# Side-chain swaps in a nanobody against a DUF4242 protein

The target is a DUF4242 domain-containing protein from Alphaproteobacteria bacterium TMED194.

Target sequence: MKHFICTHTFHSEDTKKAYFEDNKDITSKEWFASVEGEKVKCIQHWLGDQDFWFCHWIAESENQIHEKLEAIGADKLFLTMAQEMGVYATSDEPNKKLYS

Starting nanobody, numbered sequentially along the chain: QVQLQESGGGLVQAGGSLRLSCAASGYYFILFRMGWYRQAPGKEREFVAAIRRSGSTEYADSVKGRFTISRDNAKNTVYLQMNSLKPEDTAVYYCAARPNRFSDIEYWGQGTQVTVSS

Computed backbone of the complex, before any changes:
Amino acid sequence: MKHFICTHTFHSEDTKKAYFEDNKDITSKEWFASVEGEKVKCIQHWLGDQDFWFCHWIAESENQIHEKLEAIGADKLFLTMAQEMGVYATSDEPNKKLYS
Amino acid sequence: QVQLQESGGGLVQAGGSLRLSCAASGYYFILFRMGWYRQAPGKEREFVAAIRRSGSTEYADSVKGRFTISRDNAKNTVYLQMNSLKPEDTAVYYCAARPNRFSDIEYWGQGTQVTVSS
């Protein structure tokens, strides 16, 4: 399984408004479950004030991210640009070698 | 995969009642529009009832006053209460759902048989 940082950008003010109206009161559990598949999932979601946001995805391939979002109709709300990352680390792993 | 699962079908006498349920699995975004269609043998699939996220409802003329659609948005589940059933209501009932107002995608269930005997 590979790590990706995805930038998700709303297509328009209308799709942005629809997204938040349609998902009012959605819980974290519900949100992450909506994008989970056999070989793809999102594990972190970062939302700011902009018309775009970031997610941390784990998938066998980039295509599985796009296929999942298309299957749930999310591609009509926002564009996704995925970038594969070779290193994932947190401060909780003080002895992990990062650049082998 | 996103799946719609119908339940509650069966055999019932004319004048009786049934309650159908349809739950979406693998998709937790609130579905914009959920509804019911039915297909009798040798006929085209026809609209029965629909409900939007807002609670706004629509019914086919043939079922108005007898059928009531409702939904639980937190569970992405829609219900069809069918009262005063007639033999003409005999069909396979399909659940359908649309994920957002901009999508052409419509999810369909496998169907549940409703048979109304005279």
């Amino acid at each position: 399984m590979k790590h990706f940082i995805c930038t998700h950008t709303f297509h328009s003010e209308d799709t942005k408004k629809a997204y938040f109206e349609d998902n009012k009161d959605i819980t974290s559990k519900e949100w992450f479950a909506s994008v989970e598949g056999e070989k793809v999932k999102c594990i972190q979601h970062w939302l700011g004030d902009q018309d775009f946001w970031f997610c941390h995805w784990i998938a066998e391939s980039e295509n599985q991210i796009h296929e999942k979002l298309e299957a749930i109709g999310a591609d009509k709300l926002f564009l996704t640009m995925a970038q594969e990352m070779g290193v994932y680390a947190t401060s909780d792993e003080p002895n992990k070698k990062l650049y082998s | 995969q996103v799946q719609l699962q119908e339940s509650g079908g069966g055999l019932v006498q004319a004048g009786g009642s049934l309650r159908l349920s349809c739950a979406a699995s693998g998709y937790y975004f609130i579905l914009f529009r959920m509804g019911w269609y039915r297909q009798a043998p040798g006929k085209e699939r026809e609209f029965v009832a629909a409900i939007r996220r807002s609670g706004s409802t629509e019914y086919a003329d043939s079922v108005k006053g007898r059928f009531t659609i409702s939904r639980d948005n937190a569970k992405n589940t829609v219900y069809l209460q069918m009262n005063s059933l007639k033999p003409e209501d005999t069909a396979v009932y399909y659940c359908a759902a649309r994920p957002n107002r901009f999508s052409d995608i419509e999810y369909w269930g496998q169907g549940t048989q409703v048979t109304v005997s005279s």

However plausible they look, all structures and binding effects here are computed predictions, not measurements.

## Trial 1: Phe29His

Introduced into the starting nanobody, our first baseline, Phe29His is predicted to impair binding. In CDR1, Phe29 rests against the target's Asn23, Ile26, Trp31 and Ser34, whereas the histidine variant has no reliable placement. A smaller, more polar ring probably suits this partly hydrophobic patch less well.

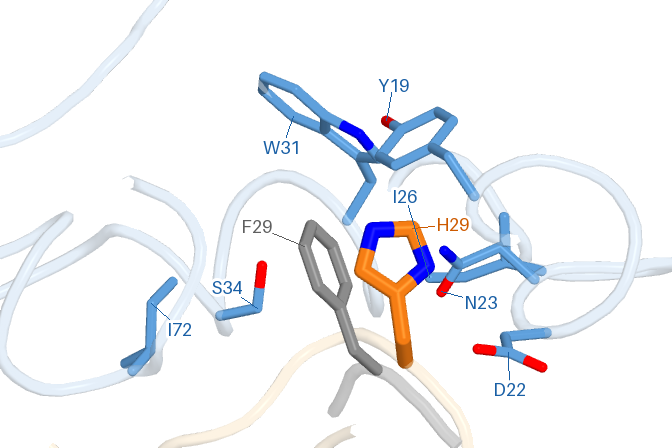
Phe29His overlaid on the earlier pose near target Asn23, Ile26, Trp31 and Ser34, with the old side chain gray, the new one orange and target residues blue. Only one of the repeated predictions is pictured each time, with dashes for its possible hydrogen bonds; a bond that most other predictions lack is treated as absent in the text.

## Trial 2: Glu106Leu

The Glu106Leu variant is a stronger predicted binder and becomes the baseline. Glu106, in CDR3, has no consistent target contact, while leucine grazes the target's Glu70, Ala71, Ile72 and Gly73. Removing a negative charge near Glu70 may help.

The pose also shifts, which complicates the explanation. The binder's Tyr28 leaves target Glu30 and Ala33 to pack against Lys68 and Ile72, hydrogen-bonding to the lysine. The binder's Arg101 loses its salt bridge to target Asp22.

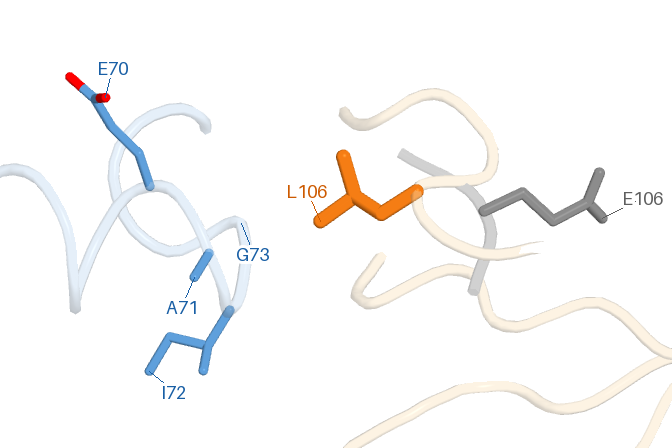
Glu106Leu beside target Glu70, Ala71, Ile72 and Gly73.

## Trial 3: Ser103Asp

Ser103Asp likely makes a far poorer binder than the baseline. This CDR3 serine only brushes the target's Lys76, and with aspartate the complex cannot be modelled confidently. So light a contact does not explain the loss, but notice that a nearby lysine is no guarantee that an acid will help.

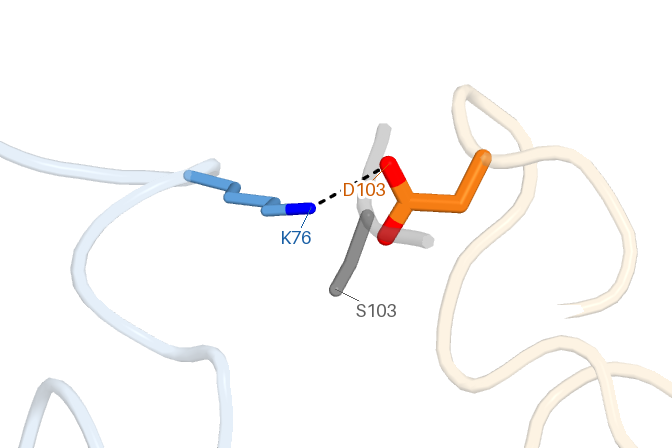
Ser103Asp near target Lys76.

## Trial 4: Phe102Arg

For Phe102Arg, the predicted consequence is a large loss in complex formation. Phe102 of CDR3 packs against the target's Asp14, Thr15, Ala18 and Leu77; arginine leaves the pose uncertain. A flexible, charged chain probably cannot reproduce the ring's fit, even with an aspartate nearby.

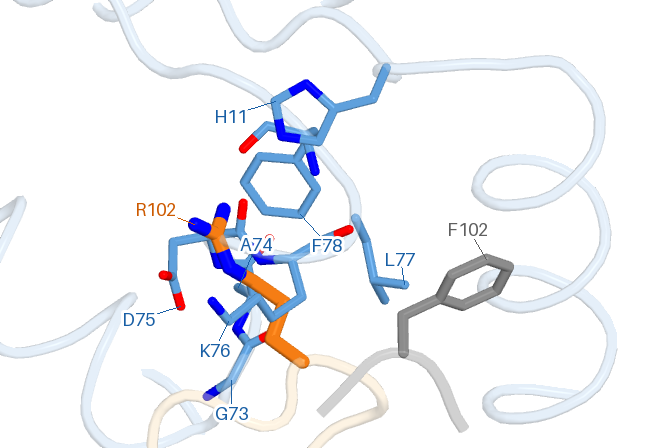
Phe102Arg overlaid on the earlier pose, near target His11, Lys76, Leu77 and Phe78.

## Trial 5: Asn100Trp

Placed in the baseline, Asn100Trp sharply weakens predicted binding. This CDR3 asparagine hydrogen-bonds to the backbone of target Gly73 and lies against target Leu77. Tryptophan yields no dependable pose, perhaps because its bulky indole cannot fit where a compact amide approaches the backbone.

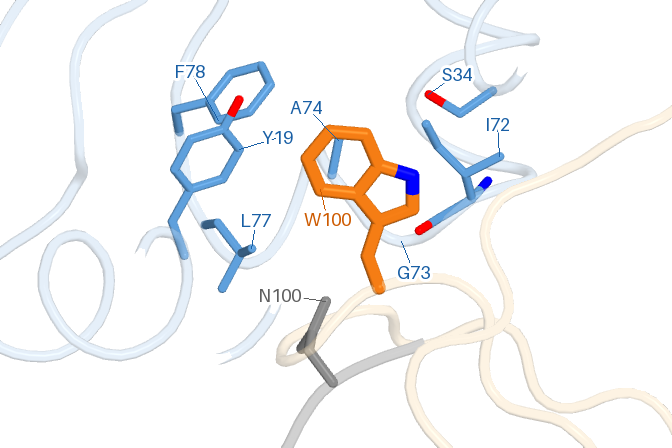
Asn100Trp overlaid on the earlier pose, near target Ile72, Gly73, Leu77 and Phe78.

## Trial 6: Phe102Trp

The Phe102Trp variant is expected to bind much more weakly than the baseline. Phenylalanine's packing on target Asp14, Thr15, Ala18 and Leu77 gives way to an unresolved pose. Tryptophan is aromatic too, so the site appears to select for size and shape as well.

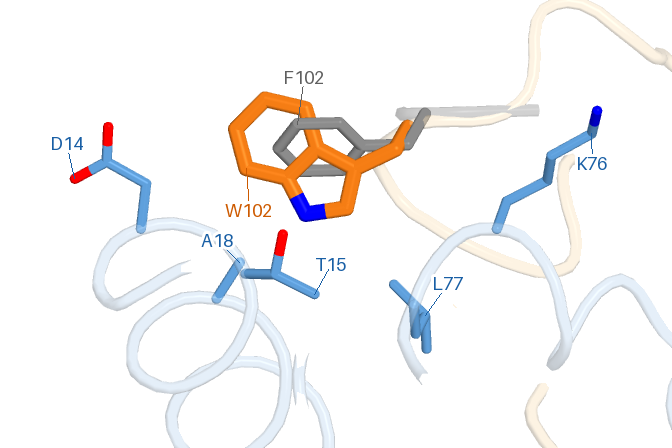
Phe102Trp among target Asp14, Thr15, Ala18, Lys76 and Leu77.

## Trial 7: Leu31Thr

Leu31Thr likely gives a better binder, and it joins Glu106Leu in the baseline. In CDR1, leucine packs against target Ser34, whereas threonine only skims target Asn23 and Ile26. The binder's Tyr28 also loses its hydrogen bond to target Lys68. A smaller, more polar residue may let the loop settle more comfortably, but the contacts do not account for the gain.

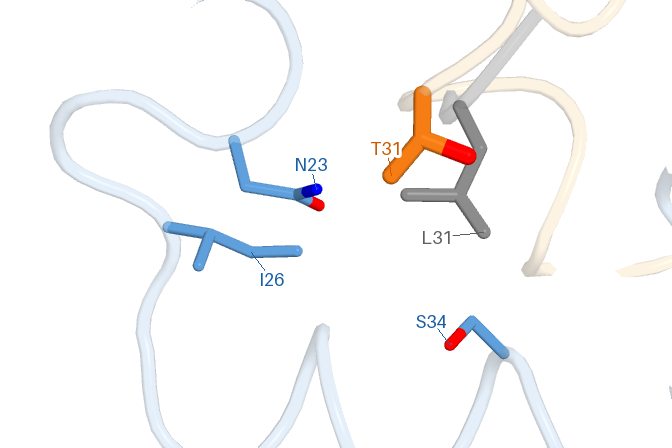
Leu31Thr near target Asn23, Ile26 and Ser34.

## Trial 8: Tyr27Val

With Tyr27Val, the computed effect on complex formation is a gain, so this swap is carried forward too. The CDR1 tyrosine lies against the target's Glu30 and Ala33. Valine makes only glancing contact with target Lys68, but its neighbour Tyr28 now packs on target Ala33. The benefit may be indirect, with a compact residue making room for the adjacent ring.

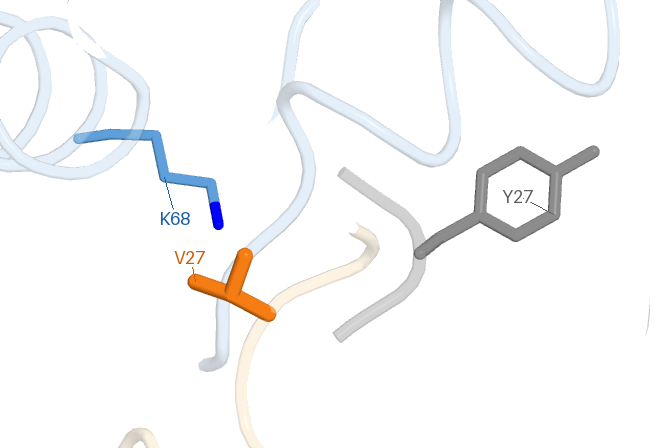
Tyr27Val near target Lys68, with the old binder overlaid on the new pose.

## Trial 9: Phe102Arg

Swapped into the updated baseline, Phe102Arg again severely impairs predicted binding. Phe102 still sits against target Asp14, Thr15, Ala18 and Leu77, and arginine again produces no trustworthy pose. The CDR1 changes apparently do nothing to relieve the dependence on this ring.

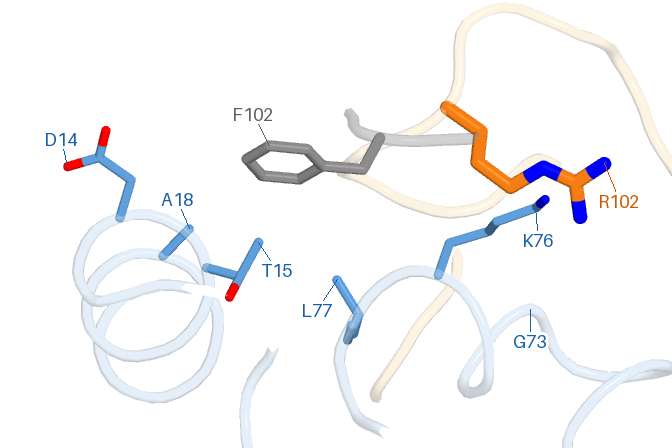
Phe102Arg near target Asp14, Thr15, Ala18, Gly73, Lys76 and Leu77.

## Trial 10: Phe32Val

The Phe32Val variant is a much weaker predicted binder than the baseline. Phe32, in CDR1, packs against the target's Ile72, and the valine variant cannot be placed with confidence. Valine is hydrophobic but probably too short to maintain that contact.

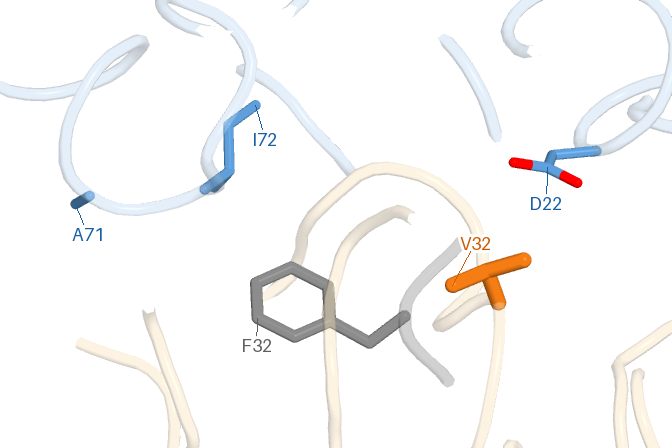
Phe32Val near target Asp22, Ala71 and Ile72.

## Trial 11: Phe102Leu

Phe102Leu likely leaves the binder far poorer than the baseline. No convincing pose replaces the ring's contacts with target Asp14, Thr15, Ala18 and Leu77. Leucine retains hydrophobicity but lacks a broad, flat face, which again points to shape.

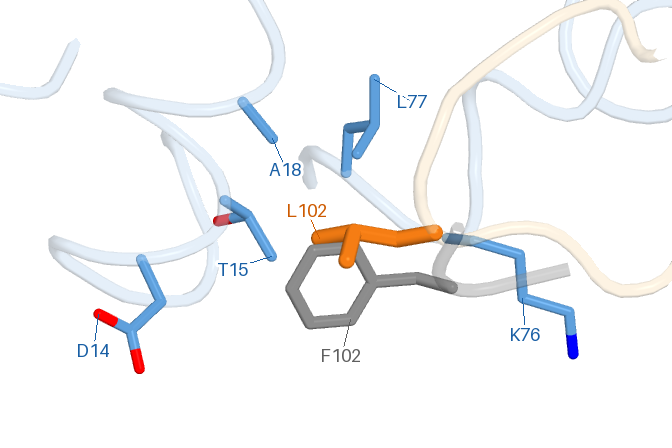
Phe102Leu among target Asp14, Thr15, Ala18, Lys76 and Leu77.

## Trial 12: Val27Gln

The modelled consequence of Val27Gln is a large loss of binding. Valine just reaches target Lys68, while glutamine just reaches target Ala33, and these faint contacts explain little. Since valine also outperforms tyrosine, this position may favor a short, branched, nonpolar side chain for its effect on CDR1's shape.

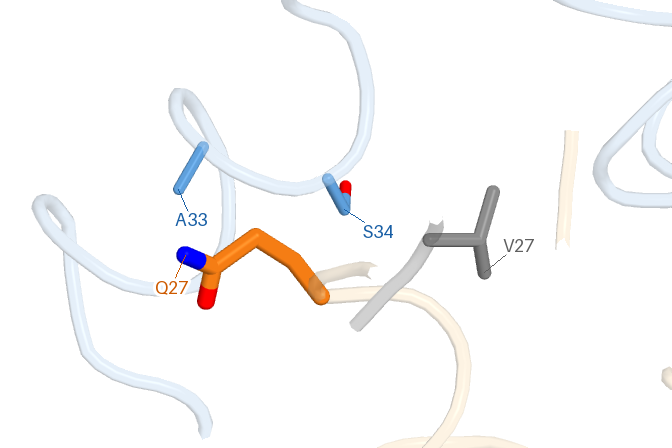
Val27Gln near target Ala33 and Ser34, with the old binder overlaid on the new pose.

## Trial 13: Ile30Tyr

Added to the baseline, Ile30Tyr reduces predicted binding. This CDR1 isoleucine packs against target Glu30. Tyrosine keeps that contact, hydrogen-bonds to the same glutamate and also packs against target Ile26. The extra contacts do not explain the decline; the cost of accommodating a larger, more polar residue may outweigh them.

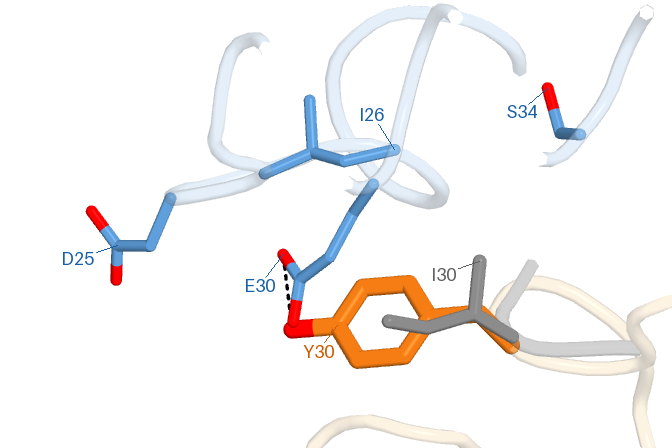
Ile30Tyr near target Asp25, Ile26, Glu30 and Ser34.

## Trial 14: Leu106Pro

The Leu106Pro variant is predicted to be a far weaker binder. Leucine lightly touches the target's Glu70, Ala71 and Gly73, whereas proline leaves no credible pose. Proline restricts the backbone and removes its amide hydrogen, so it may distort CDR3.

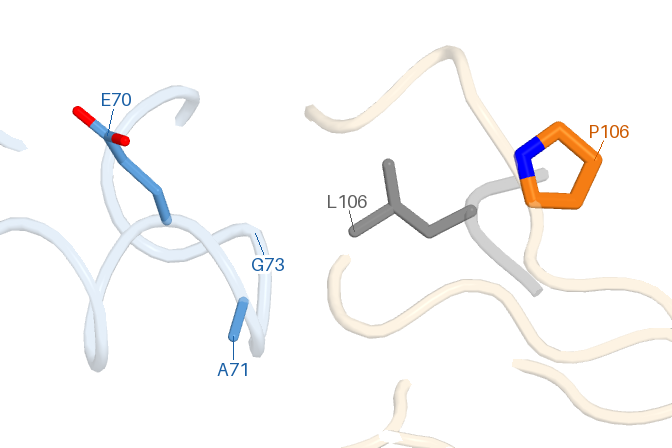
Leu106Pro overlaid on the earlier pose, beside target Glu70, Ala71 and Gly73.

## Trial 15: Pro99Thr

Pro99Thr likely produces a much poorer binder than the baseline. Pro99 nestles against target Ile72 and Gly73, and with threonine the placement becomes unreliable. Here proline probably supplies both nonpolar contact and a backbone constraint that positions the following CDR3 residues.

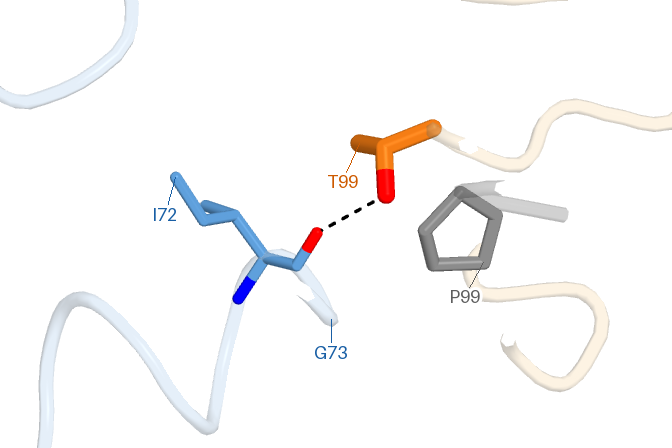
Pro99Thr beside target Ile72 and Gly73.

## Trial 16: Leu106Phe

For Leu106Phe, the expected effect on complex formation is a loss. Leucine's light touches on target Glu70, Ala71 and Gly73 are replaced by firmer packing on Gly73 alone, so closer contact brings no benefit. Taken with glutamate and proline, this suggests a preference for a medium-sized, nonpolar side chain that leaves the backbone free.

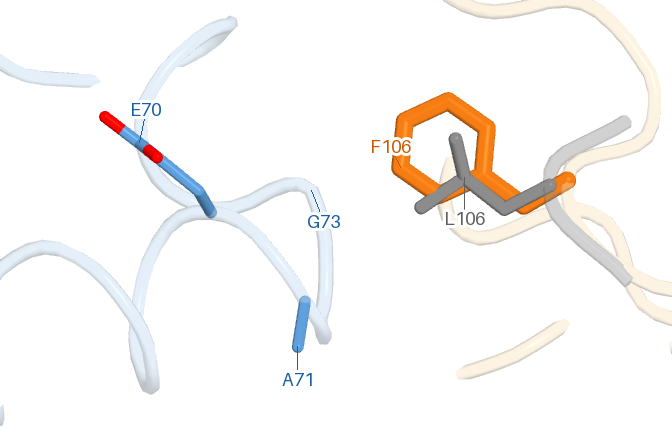
Leu106Phe beside target Glu70, Ala71 and Gly73.

## Trial 17: Phe102Gln

Made in the baseline, Phe102Gln greatly impairs predicted binding. The ring's packing on target Asp14, Thr15, Ala18 and Leu77 is exchanged for an uncertain pose. A flexible, polar amide presumably fails to match the surface that phenylalanine fits, as with arginine, tryptophan and leucine.

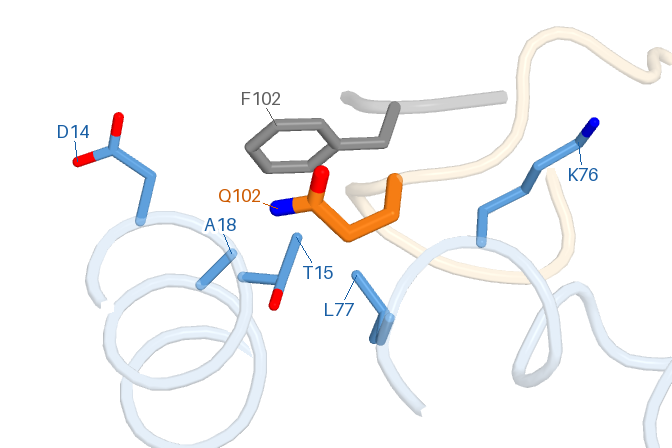
Phe102Gln overlaid on the earlier pose, among target Asp14, Thr15, Ala18, Lys76 and Leu77.

## The resulting design

The best design combines Tyr27Val, Leu31Thr and Glu106Leu. It is predicted to bind far better than the starting nanobody, although confidence in its modelled interface is only moderate.

Final sequence: QVQLQESGGGLVQAGGSLRLSCAASGVYFITFRMGWYRQAPGKEREFVAAIRRSGSTEYADSVKGRFTISRDNAKNTVYLQMNSLKPEDTAVYYCAARPNRFSDILYWGQGTQVTVSS

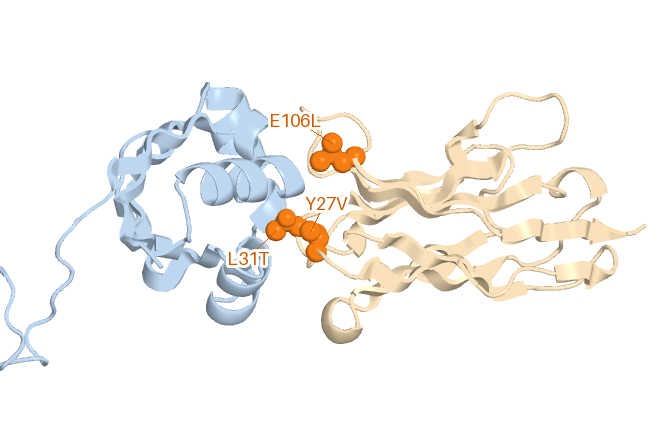
The whole final complex, with the target pale blue, the binder pale orange and the side chains at positions 27, 31 and 106 as orange spheres.

## What this target wants from a binder

The predictions favor preserving the central CDR3 contacts. These call for a rigid proline at 99 against target Ile72 and Gly73, and a compact asparagine at 100 bonding to the backbone of Gly73. Position 102 needs phenylalanine against target Asp14, Thr15, Ala18 and Leu77, since every replacement tried causes a large predicted loss. In CDR1, the models favor the Phe32 ring on target Ile72 and isoleucine at 30 against target Glu30.

Other contacts appear in the final model but are never tested by a swap. The binder's Arg101 forms a salt bridge with target Glu21, and Tyr28 packs on target Ala33 and Ser34. The binder's Arg53, in CDR2, and Tyr107 hydrogen-bond to the backbone of target Lys24 and Ala71, respectively.

The predicted gains come from residues that only graze the target: short, nonpolar valine at 27, small threonine at 31 and medium-sized leucine at 106. The predictions argue against glutamine at 27, aspartate at 103, proline at 106 and larger aromatics at 30, 100, 102 or 106. Histidine at 29 is also disfavored, though it is tested only in the starting design. Throughout, the models appear to reward fit more than added contact.